# Nanobody design against a Gemmata helix-turn-helix domain

The target was a helix-turn-helix domain protein from Gemmata, possibly one domain of a longer chain. The site spanned its N-terminal loop and nearby helices and loops.

Target sequence: MARPATPMFPEPTAEEICSEGALSPDGAAEFTSLSRPEIDRAIARGEIEIFRYGRRVLIAKREAVRWLATYLEASRQNAGRI

Starting nanobody: QVQLQESGGGSVQPGGSLTLSCAASGYTYSILSTGWFRQAPGKENEGVAAITVYGGSTTYADSVKGRFTISRDNAKDTVYLRMNSLKPEDTAIYYCASYGLSLRTSRRLIYWGQGTQVTVSS

Computed backbone of the complex, before any changes:
Amino acid sequence: MARPATPMFPEPTAEEICSEGALSPDGAAEFTSLSRPEIDRAIARGEIEIFRYGRRVLIAKREAVRWLATYLEASRQNAGRI
Amino acid sequence: QVQLQESGGGSVQPGGSLTLSCAASGYTYSILSTGWFRQAPGKENEGVAAITVYGGSTTYADSVKGRFTISRDNAKDTVYLRMNSLKPEDTAIYYCASYGLSLRTSRRLIYWGQGTQVTVSS
Repeated sequence: MARPATPMFPEPTAEEICSEGALSPDGAAEFTSLSRPEIDRAIARGEIEIFRYGRRVLIAKREAVRWLATYLEASRQNAGRI
Repeated sequence: QVQLQESGGGSVQPGGSLTLSCAASGYTYSILSTGWFRQAPGKENEGVAAITVYGGSTTYADSVKGRFTISRDNAKDTVYLRMNSLKPEDTAIYYCASYGLSLRTSRRLIYWGQGTQVTVSS
């Protein structure tokens, strides 16, 4: 399927993405029940989207859920292999 | 990763109305925006309307402004296109498409549905 010539997809703003809540990296670790270093590694590897607000790093709660689900699915796939 | 299922297509007379639905399943937390596109025989694919995942922004093609309304129900992961005052030139296959994140990265991808036919004729 050919892509449309005109971009029709609006990109949500940071405000929209964070409308259901945002977490610090420490908050994300608590929310996901993972260690802070694990969250930091995910950020460094580009696996989890962040927003910078001044010196603060913010992770939308929706993004933390998305990322954790992909992490857990990878674990299920590995556990299911013989 | 994300599956989209369109419904609500059919045949109507000029001036009639239809509402299309696009139900998303799978890793729906990856979706950033969802839109409708259409292709009539012998014509290029045309963007019709799109809405962000939280509904803060919408876009419409000029040809449908004032007649079509896009909306979403976040609880059902479903996007709707209400089409009023339909014209013969609205006849096309309508495709739902979602713009979102890839698995395990923040790179953007587009996921497409299979399409639903809308026919406007006497």

All structures and shifts in binding came from computation, with nothing measured. Each candidate changed the nanobody and was compared with the parent sequence, the best design up to that point. Numbering runs sequentially along each chain, without an antibody scheme.

## S33R

S33R, in CDR1, scored far below the parent sequence. Serine had rested against target P10 and hydrogen-bonded to its backbone. Arginine gave no reliable model of the complex, perhaps because it was too long for that spot.

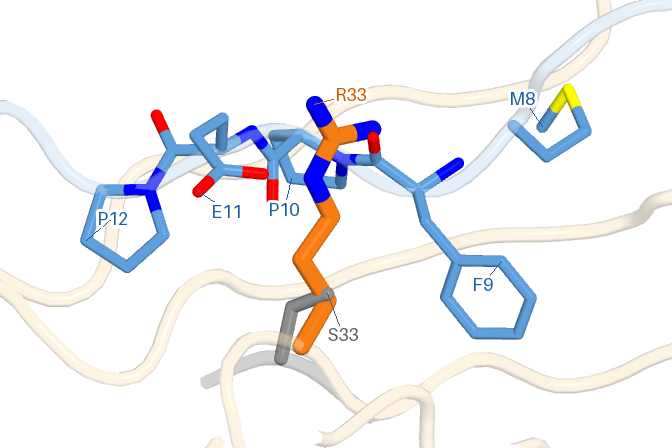
S33R overlaid on the parent pose, with the old side chain gray, the new one orange and target residues M8 to P12 blue. Here and below, any dashes link polar atoms that lie close in one sampled model; the text follows the consensus of the predictions, so the two can differ.

## I110T

The CDR3 change I110T was predicted to weaken binding. Threonine still touched target F9, but probably covered the ring less well than the larger, nonpolar isoleucine. Hydrogen bonds to target E73 and M8 also disappeared elsewhere.

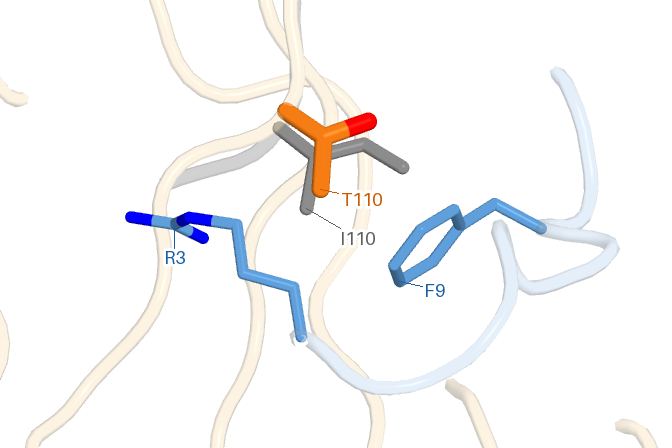
I110T with target R3 and F9.

## Y29S and R108Y

Y29S in CDR1 with R108Y in CDR3 ranked far lower. Y29 had lain against target R62, V65 and R66, while R108 had formed salt bridges with target E11 and E49, which tyrosine cannot do. The complex could not be modelled confidently, and either change might have been responsible.

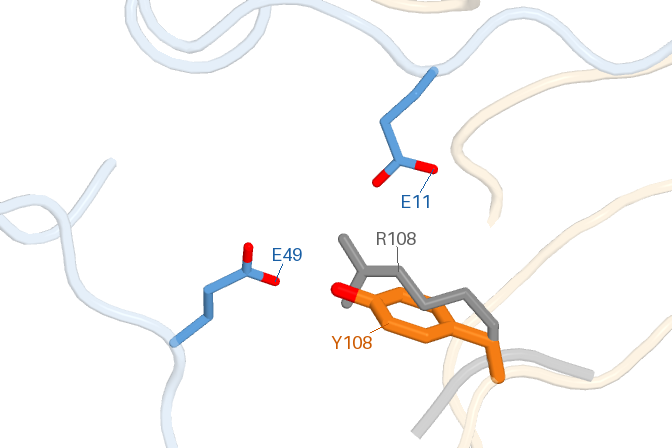
R108Y overlaid on the parent pose, with target E11 and E49.

## Y29S and L103G

Paired with L103G in CDR3, Y29S scored far below the parent sequence, leaving the binding mode uncertain. Glycine removed the side chain that had touched target T70 and may have loosened the loop. Y29S was a suspect in both pairs but was never tested alone.

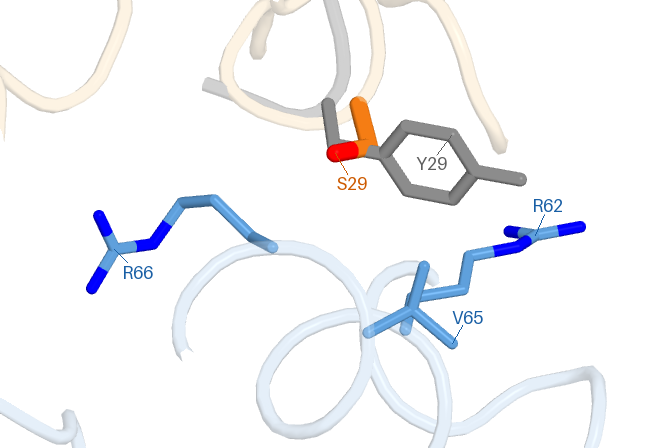
Y29S with target R62, V65 and R66.

## Y54F

Y54F, in CDR2, was predicted to strengthen binding and was carried forward. The ring stayed against target E16, E20 and R62 but left I17, and the residue's backbone gained a hydrogen bond to E16. Losing the hydroxyl may have let the loop settle closer, outweighing contacts lost elsewhere with target E73 and P4.

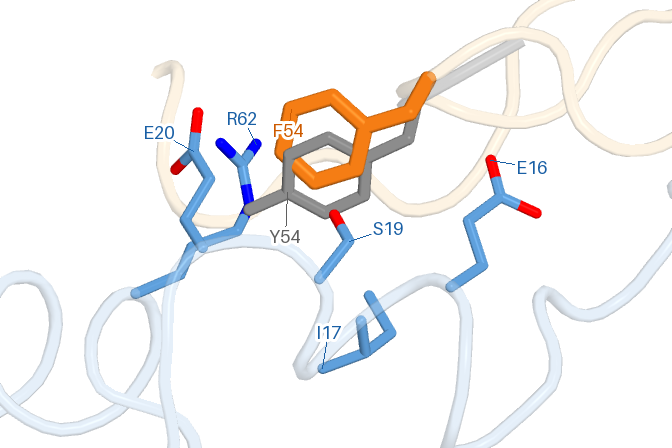
Y54F with target E16, I17, S19, E20 and R62.

## Y29F

With Y29F, in CDR1, the candidate ranked far lower, and no dependable binding mode emerged. Tyrosine had lain along target R62, V65 and R66. Only its hydroxyl was removed, and since that group had no modelled hydrogen bond, the contacts did not explain the drop.

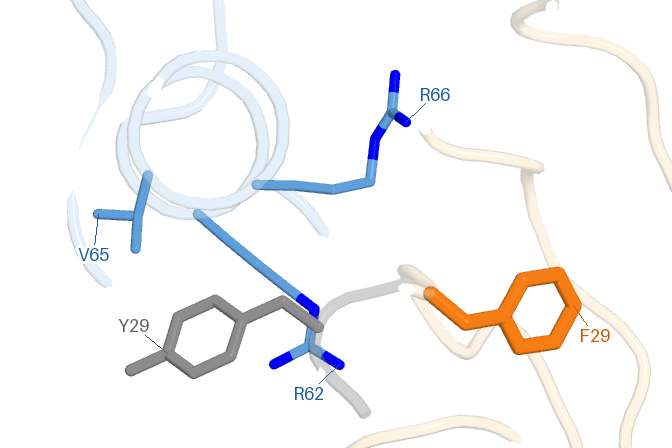
Y29F overlaid on the parent pose, with target R62, V65 and R66.

## T52S and Y99K

T52S in CDR2 and Y99K in CDR3 together scored far below the parent sequence. T52 had touched target P10 and P12 and hydrogen-bonded to E16; Y99 had touched target F9 and hydrogen-bonded to E11. The nanobody could no longer be placed reliably. The missing methyl group, the missing ring or both could have mattered.

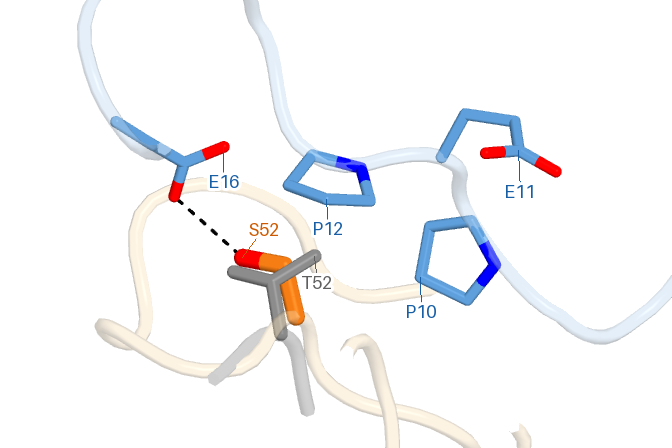
T52S with target P10, E11, P12 and E16.

## T52F

On its own, T52F in CDR2 ranked far lower and gave no trustworthy complex. Phenylalanine could not replace threonine's hydrogen bond to target E16, and its ring probably crowded target P10 and P12.

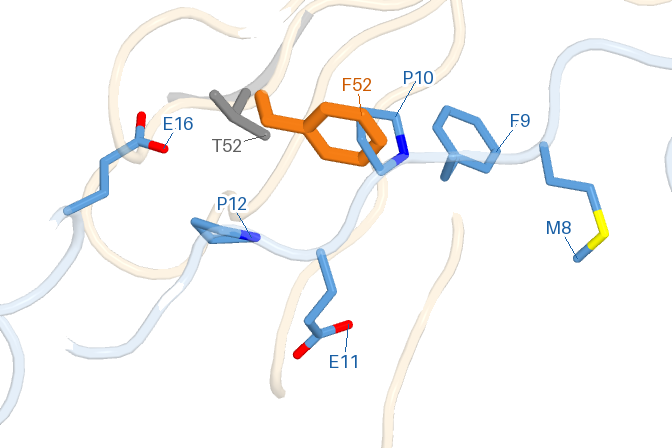
T52F overlaid on the parent pose, with target M8 to P12 and E16.

## T59R and Y99T

Combining T59R in CDR2 with Y99T in CDR3 was predicted to weaken binding. Arginine lay against target M8 and P10, which threonine had only grazed. T99 kept target F9 but lost the hydrogen bond to E11, while binder S33 and I110 lost their packing against target P10 and F9, respectively. The cost could not be assigned to either change.

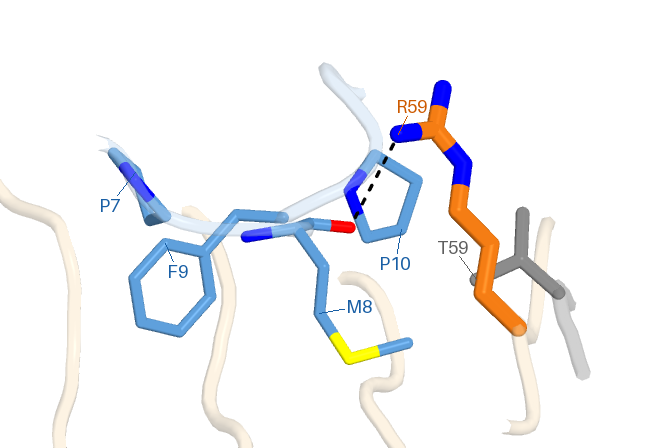
T59R with target P7 to P10.

## F54V and L101M

F54V in CDR2 plus L101M in CDR3 ranked far lower. Methionine reached target E49 and E63 as well as R66, but valine lost target E20, and the backbone of binder residues 54 to 56 stopped hydrogen-bonding to target E16. Binder T28 also lost its bond to target R62. The ring may have supported that network, though the pair could not establish this.

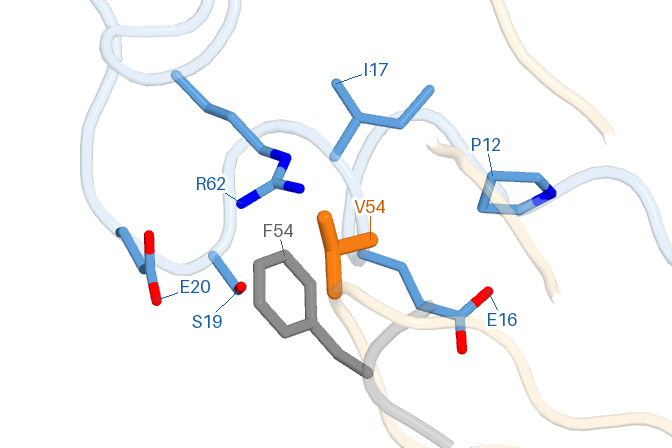
F54V with target P12, E16, I17, S19, E20 and R62.

## T59V and L101F

The candidate carrying T59V in CDR2 and L101F in CDR3 scored far below the parent sequence. Valine touched target P10 and phenylalanine kept target R66, but the nanobody shifted. Binder Y29 and S102 lost contacts with R66, and L103 left target T70. The bulkier residue at 101 may have displaced its neighbours, although it was not tested separately.

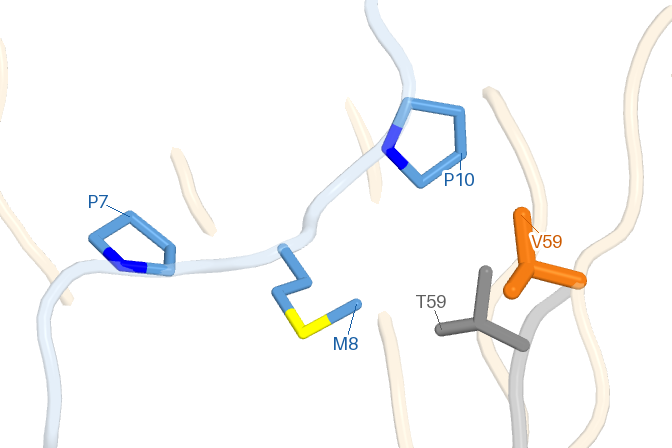
T59V with target P7, M8 and P10.

## S102D

S102D, in CDR3, was predicted to weaken binding greatly, with no convincing model of the complex. Serine had hydrogen-bonded to target R66 through its backbone. An acid near arginine might seem attractive, but aspartate may have disturbed the loop or been repelled by the target's nearby glutamates.

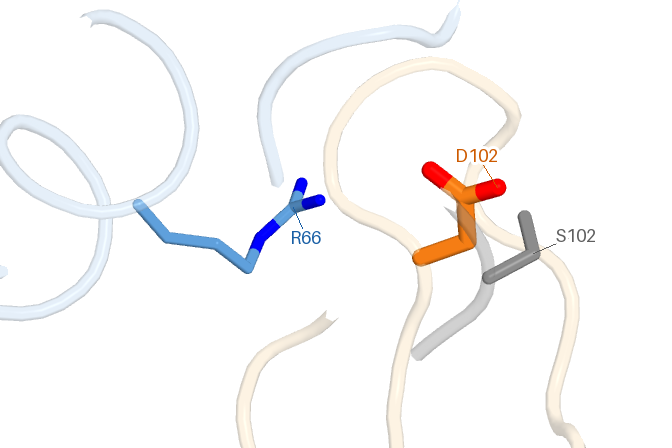
S102D overlaid on the parent pose, with target R66.

## G56F and L103Y

G56F in CDR2 with L103Y in CDR3 scored above the parent sequence, and both were kept. F56 preserved the backbone hydrogen bond to target E16 and added packing against it, while Y103 took over leucine's contact with target T70. Binder I31 lost a backbone bond to target R62. Larger rings plausibly buried more surface, but their separate contributions were unknown.

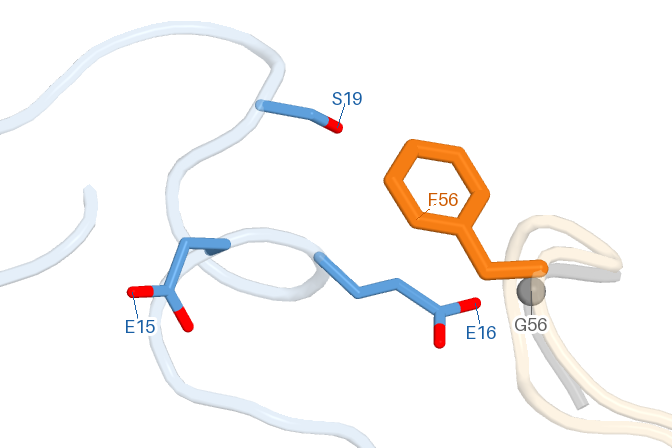
G56F with target E15, E16 and S19.

## Y29L and Y99V

Y29L in CDR1 and Y99V in CDR3 ranked about level with the parent sequence and were not kept. Leucine retained target R62, V65 and R66 and gained a backbone hydrogen bond to R62. Valine kept target F9 but lost E11. A gain may have offset a loss; in this combination, neither tyrosine was essential.

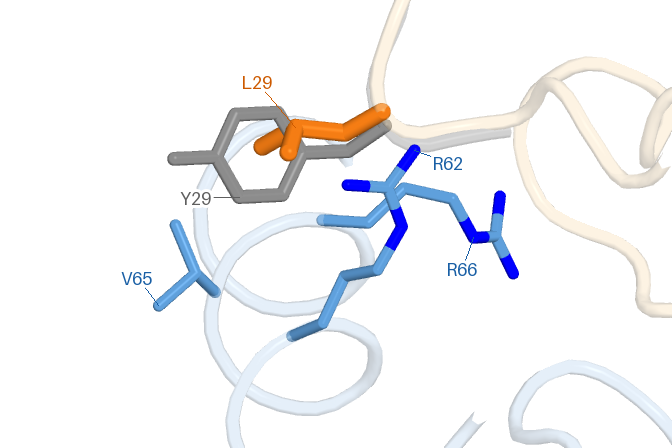
Y29L with target R62, V65 and R66.

## Y29N and S106T

Y29N in CDR1 together with S106T in CDR3 ranked higher and became the parent sequence. Asparagine left target V65 but kept R62 and R66, hydrogen-bonding to R62 through both its backbone and its side chain. T106 kept the backbone-to-backbone bond with target G46, lost serine's side-chain bond there, and touched I48 as well as E49. Binder I31 and T59 regained bonds to target R62 and M8. Either change, or both, could have helped.

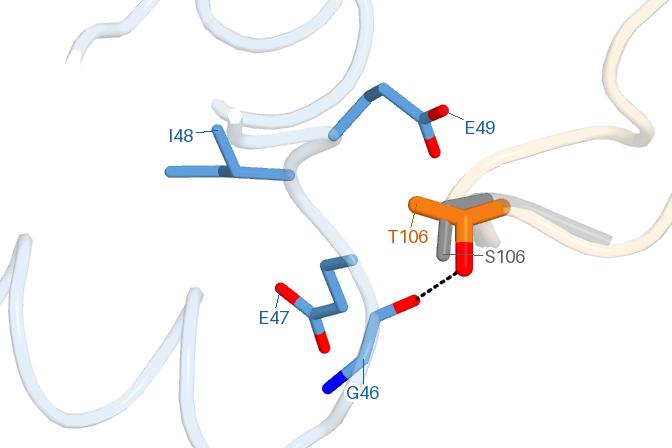
S106T with target G46 to E49.

## Y99R

Y99R, in CDR3, left predicted binding essentially unchanged and was not adopted. Arginine stayed against target F9 and replaced the hydrogen bond to E11 with a salt bridge. The cost of stripping water from the charges may have cancelled any gain.

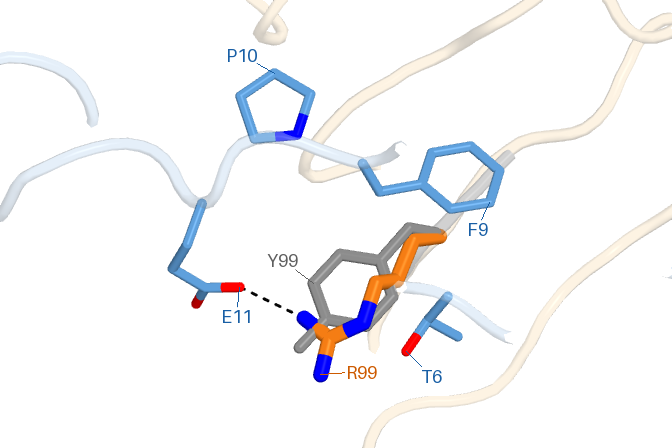
Y99R with target T6, F9, P10 and E11.

## T52Y and A97M

T52Y in CDR2 with A97M in CDR3 scored far below the parent sequence, and the nanobody's placement became uncertain. Both enlarged small residues: T52 beside target P10, P12 and E16, and A97 against target F9. The earlier T52F result suggested that a ring at 52 could suffice to explain the drop.

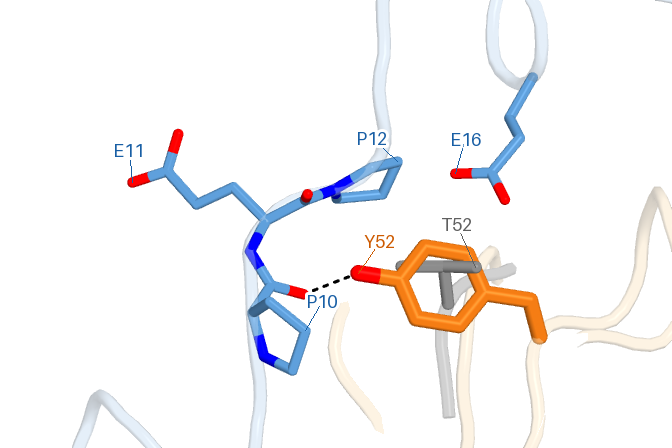
T52Y with target P10, E11, P12 and E16.

## The resulting design

The best design carried Y29N, Y54F, G56F, L103Y and S106T. It ranked far higher than the start and had a confidently predicted interface.

Final sequence: QVQLQESGGGSVQPGGSLTLSCAASGYTNSILSTGWFRQAPGKENEGVAAITVFGFSTTYADSVKGRFTISRDNAKDTVYLRMNSLKPEDTAIYYCASYGLSYRTTRRLIYWGQGTQVTVSS

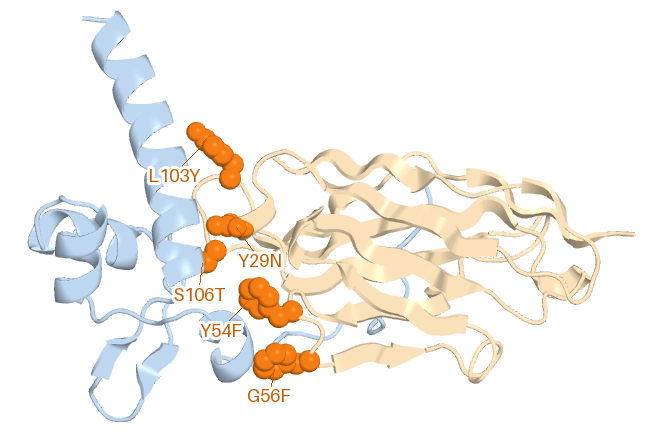
The final complex, with the target pale blue, the binder pale orange and side chains differing from the start as orange spheres.

## What the target wants from a binder

Along the target's N-terminal loop, the predictions favored small polar binder residues, S33 and T52, beside P10, and nonpolar I110 against F9. Binder position 99 accepted tyrosine or arginine near target E11, and binder R108 paired with target E11 and E49.

Around target E16, they favored phenylalanine at binder position 54, with backbone hydrogen bonds from 54 to 56. Target R62 and R66 were held largely by the CDR1 and CDR3 backbones. Aromatics at binder 56 and 103 helped as a pair, as did N29 with T106.

The predictions argued against arginine at 33, a bulky ring at 52, phenylalanine at 29, aspartate at 102 and threonine at 110. Replacing L101 or R108, or putting serine at 29, fared badly only in paired changes, so those cautions were less certain.